The target is a bacterial DUF3842 family protein.

Target sequence: METRKKQTICVVDGQGGGIGAVVIKKLKDRFGEDVEIIALGTNAIATAQMLKSRANKGASGTNAIIQTVKKADVIIGPVGIIIPHAMMGEVTGPMAEAISLSDARKVLLPLSQENIDIVGVAGLPLPMLVDELMASHLSFIETQ

Starting nanobody, numbered sequentially along the chain: EVQLVESGGGLVQAGGSLRLSCVASGISPNANNMAWYRQPPGNERDWVATINDGYKQYADSVKGRFTVSRDNAKNTLYLQMNSLEPEDTATYYCWDFLGDIWGQGTLVTVSS

In silico complex, binder last:
């Protein structure tokens, strides 16, 4: 019986890193050490907050995100991570492009922003979105 | 250790307004994922509003009437409730997502 390769999950967030931190906490609760979690902040404050939630590694900024998402199996974060100039301008064009072009599966939280309206999405609070993420959108992740 | 204390509840006539406050002690300086929930008498706790770094979400039942905000200098989360209806009668709780910490609640009663 072959041992399955440990999957790498990149959690991308900006601003205060609050969304990413909650996601990482729940990933660690569910998967423990069966996955590698890399916190990728658009800024160092976001990365530090996500590391407090027990990500395995962290890095900050556009180039770190561009290089690291190339190696990811899964990318998780608020939908703004693929929208240039989102998060008060912290999401750069090259960053959003690299995330979108990555071969990783993108699992995006549909959080409402002032100028973005996603049709067909219920306006669920962050905790319920994260619960749904854990329950219904990560079944493809293989564990030991 | 983060502790949350709600205040500002009370009795108000339908159509009135109240502002609830939630004072947080202990420091979580940069990633405040906080929410307001409410528990109507005899019912389960329902989500009301969420704030994350200025990003705000509202339950459909309160959208346009309630506004969540935060004063970082005072570590205080606010809920401005306008155009109150009897159905808004509940105990209101603030919640810190990351710490999984609830306040003790403040009662709001809206009379018809």
């Amino acid at each position: 019986m072959e041992t399955r390769k440990k999957q790498t999950i990149c959690v991308v967030d900006g601003q205060g890193g609050g969304i990413g931190a909650v996601v990482i906490k729940k990933l660690k609760d569910r998967f423990g050490e069966d996955v590698e979690i890399i916190a990728l902040g658009t800024n160092a404050i976001a990365t530090a907050q996500m590391l407090k939630s027990r990500a395995n590694k962290g890095a900050s900024g556009t180039n770190a995100i561009i290089q690291t998402v190339k190696k990811a199996d899964v990318i998780i974060g608020p939908v703004g991570i693929i929208i240039p100039h989102a998060m008060m301008g912290e999401v750069t064009g090259p960053m959003a492009e690299a995330i979108s072009l990555s071969d990783a599966r993108k699992v995006l939280l549909p959080l409402s922003q002032e100028n973005i309206d996603i049709v067909g999405v219920a306006g669920l609070p962050l905790p319920m979105l994260v619960d749904e993420l854990m329950a219904s959108h990560l079944s493809f992740i293989e564990t030991q | 250790e983060v502790q949350l204390v709600e205040s500002g509840g009370g009795l108000v006539q339908a159509g009135g307004s109240l502002r609830l406050s939630c004072v947080a002690s202990g420091i979580s300086p940069n990633a405040n994922n906080m929410a307001w929930y409410r528990q109507p008498p005899g019912n389960e706790r329902d989500w009301v509003a969420t704030i994350n770094d200025g990003y705000k979400q509202y339950a459909d039942s309160v959208k346009g009437r309630f506004t969540v905000s935060r004063d970082n200098a005072k570590n205080t989360l606010y809920l401005q409730m306008n155009s109150l209806e009897p159905e808004d009668t509940a105990t209101y709780y603030c919640w810190d997502f990351l710490g999984d910490i609830w306040g003790q609640g403040t009662l709001v009663t809206v009379s018809s």

All structures and outcomes here are computed predictions, and none has been measured in the lab.

## Mutant 1: Q57E and F97Y

With Q57E in CDR2 and F97Y in CDR3, predicted binding is essentially unchanged. Binder position 57 trades a hydrogen bond to the target's L124 backbone for bonds to S112, while Y97 rests on target L126 and P127 as phenylalanine did. Elsewhere, a bond to target K25 appears and one to G18 disappears, so gains and losses may cancel. The starting design remains the template, the best design so far.

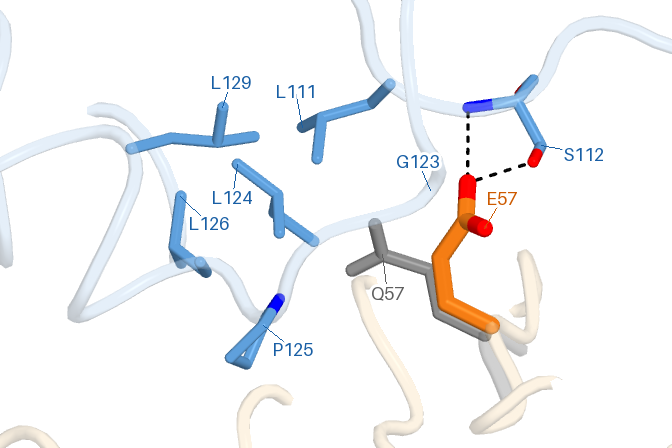
Q57E near target S112 and L124, with the old side chain gray, the new one orange and target residues blue. Here and below, any dashes link polar atoms that lie close in one sampled model; the text follows the consensus of the predictions, so the two can differ.

## Mutant 2: N30T and N52E

N30T in CDR1 and N52E in CDR2 make a far poorer predicted binder. In the template, N30 lies against target I45 and N52 grazes target I19. The mutant cannot be placed reliably, but a glutamate near the target's hydrophobic I19 and acidic D13 is a plausible liability.

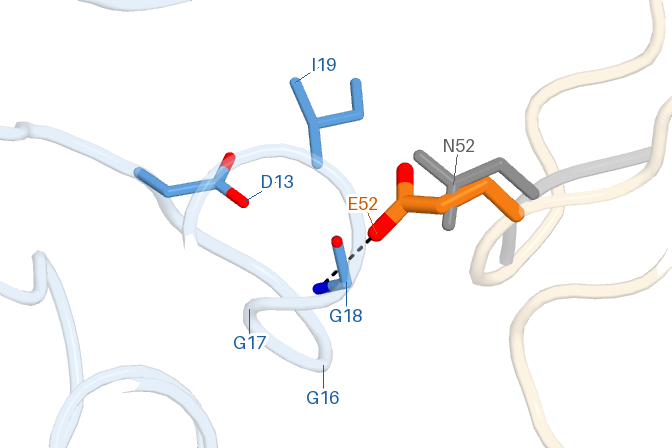
N52E beside target D13, G18 and I19.

## Mutant 3: Y55E and Q57F

Predicted affinity decreases with the CDR2 substitutions Y55E and Q57F. They remove a ring that covers target L111, S112 and Q113, and an amide that bonds to the target's L124 backbone. The new contacts are uncertain, and either loss could matter.

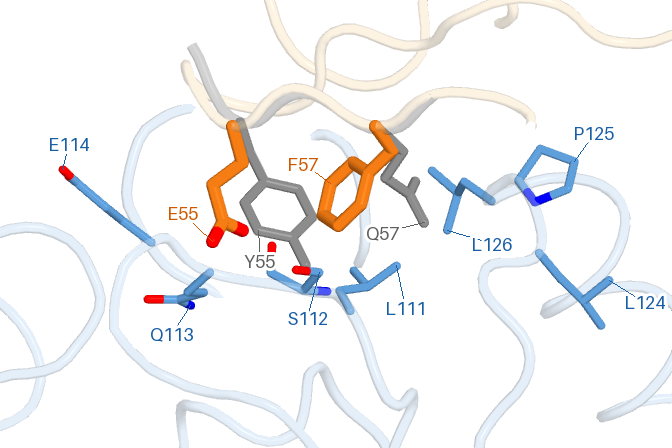
Y55E and Q57F, laid onto the template's pose, near target L111, Q113 and L124.

## Mutant 4: Y58P and L98F

Combining Y58P in CDR2 with L98F in CDR3 sharply reduces predicted binding. The template's Y58 only brushes target G123, and its L98 touches target A21. No dependable binding geometry emerges for the mutant. Proline may distort the strand, or the rigid phenylalanine may fit poorly against the target helix.

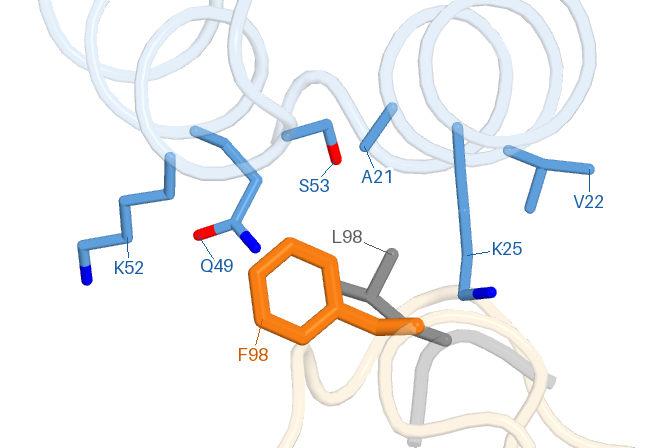
L98F near target A21, V22 and K25.

## Mutant 5: N33D and Y55I

The modelled interaction gets weaker with N33D in CDR1 and Y55I in CDR2. Binder N33 hydrogen-bonds to the target's G18 backbone, and aspartate replaces its amide with a charge. Isoleucine is hydrophobic but lacks tyrosine's broad face for target L111 through Q113. Either could hurt, though the mutant's placement is unresolved.

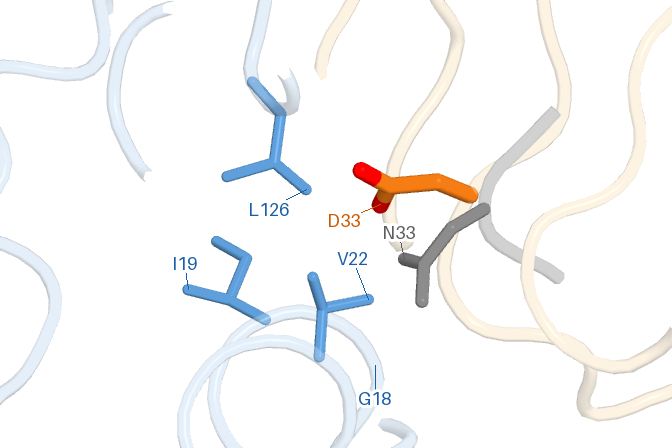
N33D, laid onto the template's pose, near target G18, V22 and L126.

## Mutant 6: N52V and F97Y

Predicted affinity increases when N52V is paired with F97Y. Where asparagine hardly reached target I19, valine nestles against G18, I19 and L126, suggesting that this patch suits a small nonpolar side chain. Binder Y97 keeps target P127 and exchanges L126 for V22 and K26. Neither substitution is tested alone, so the credit cannot be divided. Both enter the template.

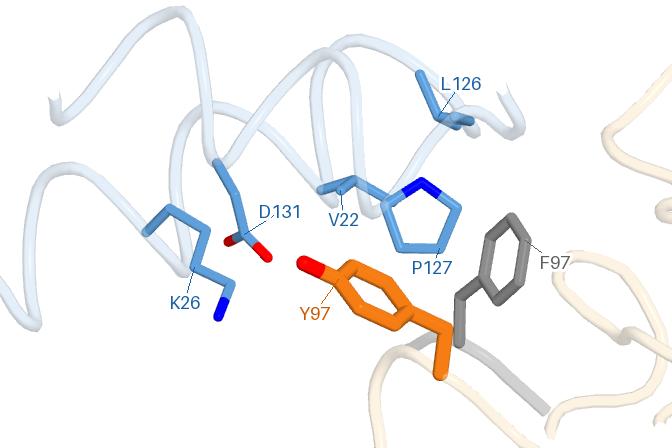
F97Y among target V22, K26 and P127.

## Mutant 7: D53S and L98W

With D53S in CDR2 and L98W, predicted affinity is much lower. In the new template, D53 touches target G16 and hydrogen-bonds to the backbone of G17 and G18, despite the like charge of target D13 nearby. Backbone NH groups at the start of a helix suit a carboxylate, and serine may be a poor stand-in. Tryptophan could also crowd target A21 and V22, where leucine sat. The mutant's own contacts are unclear.

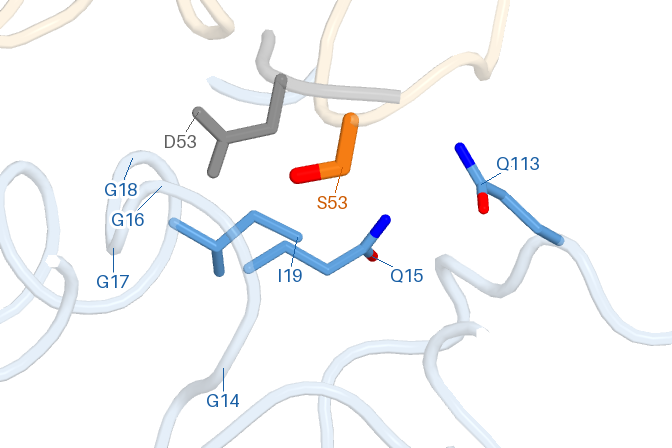
D53S beside target G16, G17 and G18.

## Mutant 8: D53N and L98D

D53N with L98D also gives a much poorer predicted binder, with no trustworthy pose. Asparagine keeps aspartate's shape but drops the charge facing the target's glycines, while binder D98 brings a charge to a position that faced nonpolar target A21 and V22. Because positions 53 and 98 again change together, either could be responsible.

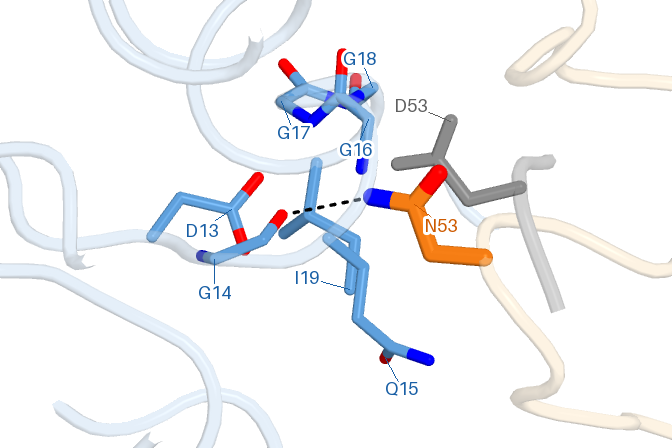
D53N near target D13 and G16 through G18.

## Mutant 9: Y55N and Y97K

Y55N and Y97K greatly weaken the modelled interaction. The template's Y55 contacts target I19 and L111 through Q113, and its Y97 contacts target V22, K26 and P127. Where the replacements sit is uncertain, but losing both rings probably costs packing, and lysine may be repelled by target K26.

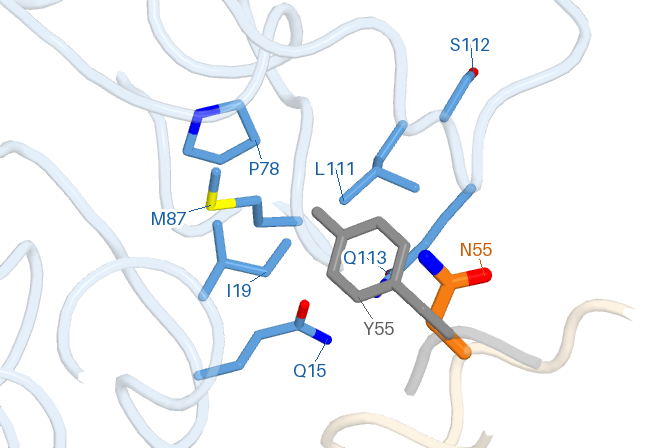
Y55N, laid onto the template's pose, near target I19, L111 and Q113.

## Mutant 10: V52P and D53S

Predicted binding is strongly reduced by V52P and D53S. These neighbors hold CDR2 against the target, valine through G18, I19 and L126, and aspartate through the glycine backbone. Proline might bend the loop just as serine weakens its anchor, although there is no reliable pose to support this.

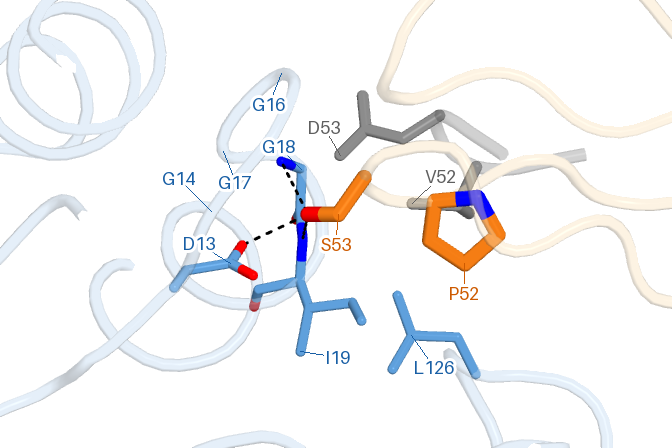
V52P and D53S beside target G17, G18, I19 and L126.

## Mutant 11: N33K and Q57K

After N33K and Q57K, predicted affinity decreases steeply. Both original binder residues bond to target backbone, N33 at G18 and Q57 at L124 and L126. The lysines cannot be located with confidence, but long, positive side chains may be hard to accommodate on this largely nonpolar surface.

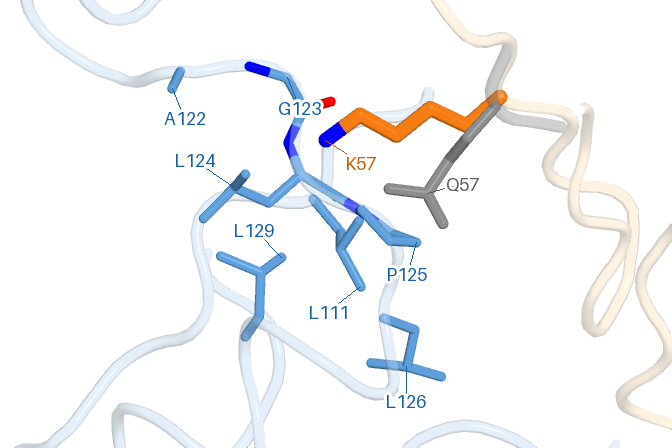
Q57K, laid onto the template's pose, near target L111 and L124 through L126.

## Mutant 12: Y55G and Q57P

The mutant carrying Y55G and Q57P is a far poorer predicted binder. Glycine removes the ring lying against target I19 and L111 through Q113, and proline cannot reproduce glutamine's bonds to target L124 and L126. Both could also disturb CDR2's shape, though the mutant's arrangement remains uncertain.

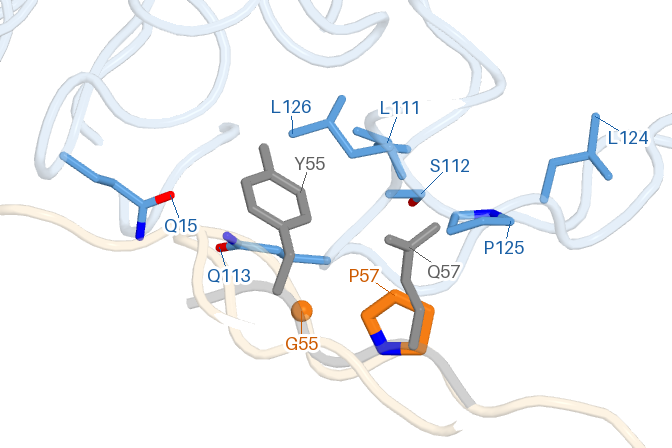
Y55G and Q57P, laid onto the template's pose, near target L111, Q113 and L126.

## Mutant 13: A31E and N33L

Predicted binding is improved by A31E and N33L, both in CDR1. Leucine gives up asparagine's bond to target G18 and settles against V22, L126 and P127, so hydrophobic packing may be worth more here than that bond. Binder E31 reaches target G16, where the template's alanine had no lasting contact, and binder Q57 now also leans on target L126. Both substitutions are carried forward.

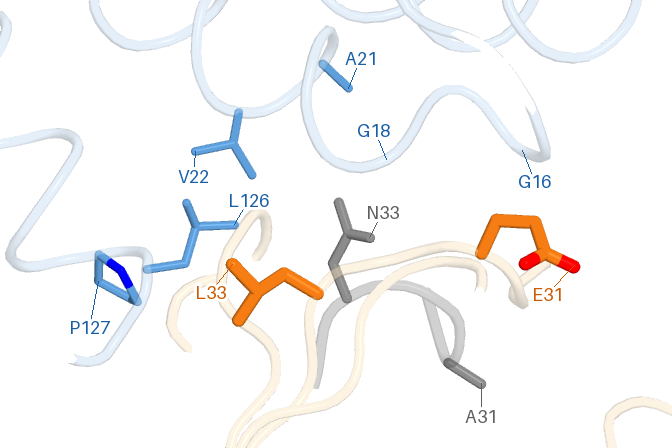
A31E and N33L with target G16, V22, L126 and P127.

## Mutant 14: Q57G and Y97M

Q57G together with Y97M lowers predicted affinity. Glycine loses glutamine's bonds to the target's L124 and L126 backbone, along with its packing on P125 and L126. Methionine retains target V22 and P127 but lets go of K26. Neighboring contacts shuffle in both directions, and the thinner interface at the two substituted positions is a likely explanation.

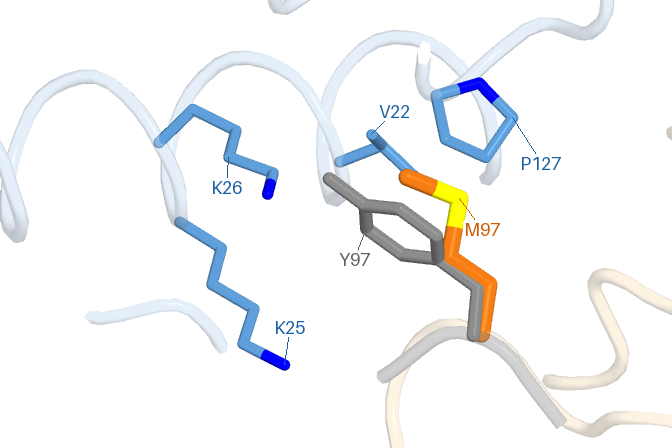
Y97M near target V22, K26 and P127.

## Mutant 15: K56I and Q57E

With K56I and Q57E in CDR2, the modelled interaction gets much stronger. Binder E57 stays against target P125 and L126, keeping the backbone bond to L126 but not L124. Binder Y55 gains contact with target L126, and binder D53 is no longer close to the like charge of target D13.

Neither lysine nor isoleucine at binder position 56 touches the target steadily, so any effect is probably indirect, perhaps through isoleucine's preference for strands. Q57E brought no gain in mutant 1, which suggests that K56I or the surrounding changes matter. The pair joins the template.

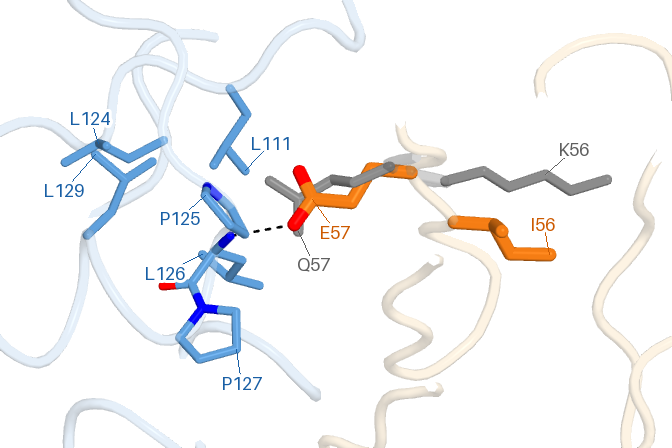
K56I and Q57E, with target L124, P125 and L126.

## Mutant 16: T50S and Y97F

Predicted affinity is far lower with T50S in CDR2 and Y97F. Serine lacks threonine's methyl group and loses target P127, only skimming P125. Phenylalanine lacks the hydroxyl with which the template's Y97 now bonds to target D131; it loses contact with V130 and D131 while picking up K25.

The binder also shifts, breaking its E57 bond to target L126 and returning its D53 toward target D13. One or both of these small groups may help set the binder's orientation.

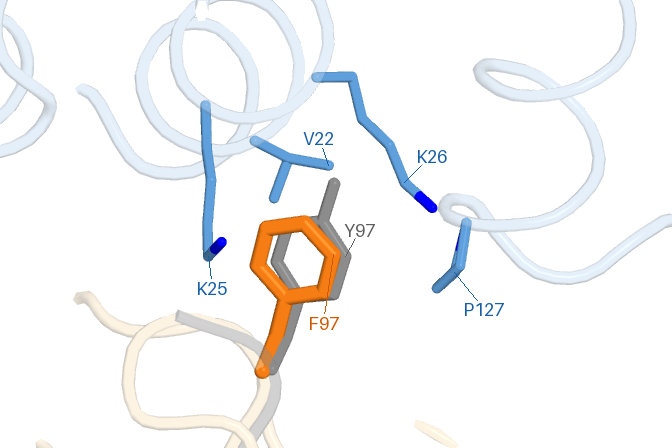
Y97F, with the template laid onto the new pose, near target V22, K25, K26 and P127.

## Mutant 17: S28D and M34L

S28D and M34L in CDR1 reduce predicted binding substantially. Neither position has a stable target contact before or after, so direct contacts do not explain the result. Elsewhere, binder E31 and V52 gain contacts, but T50 loses target P127, Y55 loses target L126, E57 loses its backbone bond, and D53 again approaches target D13. A change in loop shape or core packing may be spreading to the interface.

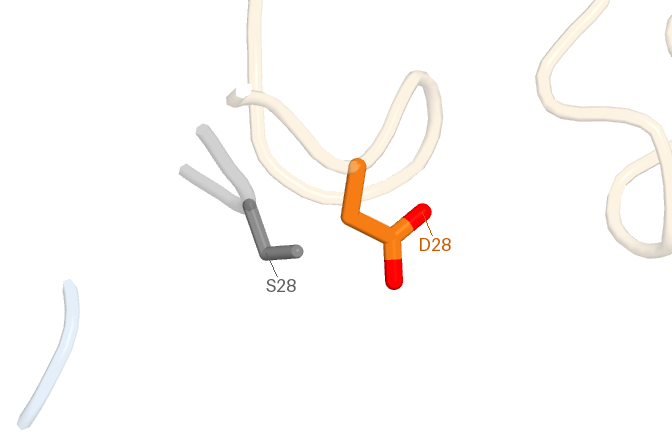
S28D, with the template laid onto the new pose and no target residue close enough to draw.

## The resulting design

The best design is mutant 15, a far better predicted binder than the start, with a confidently modelled interface. It carries A31E, N33L, N52V, K56I, Q57E and F97Y.

Final sequence: EVQLVESGGGLVQAGGSLRLSCVASGISPNENLMAWYRQPPGNERDWVATIVDGYIEYADSVKGRFTVSRDNAKNTLYLQMNSLEPEDTATYYCWDYLGDIWGQGTLVTVSS

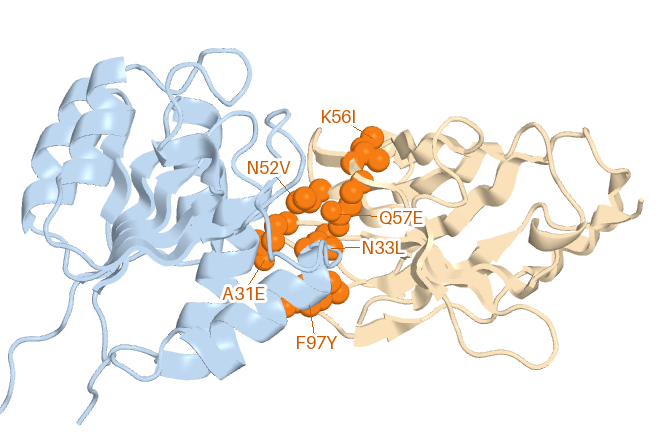
The final complex, with the target pale blue, the binder pale orange and side chains that differ from the start as orange spheres.

## What this target wants

The predictions favor hydrophobic cover for target I19, V22 and P125 through P127. Binder L33, V52 and L98 supply aliphatic side chains, supported by W47, T50 and W95. Tyrosines extend that cover: binder Y55 spans target I19, L111, Q113 and L126, while binder Y97 bridges two target helices and bonds to D131.

Exposed target backbone is best met by hydrogen-bond acceptors, with binder D53 at target G17 and G18, and binder E57 at target L126.

Since substitutions come in pairs, individual warnings are tentative. The predictions disfavor charges at binder positions 33, 52 and 98, bulky rings at 98, replacing D53, losing either tyrosine, and introducing proline or glycine into CDR2. They also argue for care with conservative or noncontacting substitutions, which can accompany changes across the whole interface.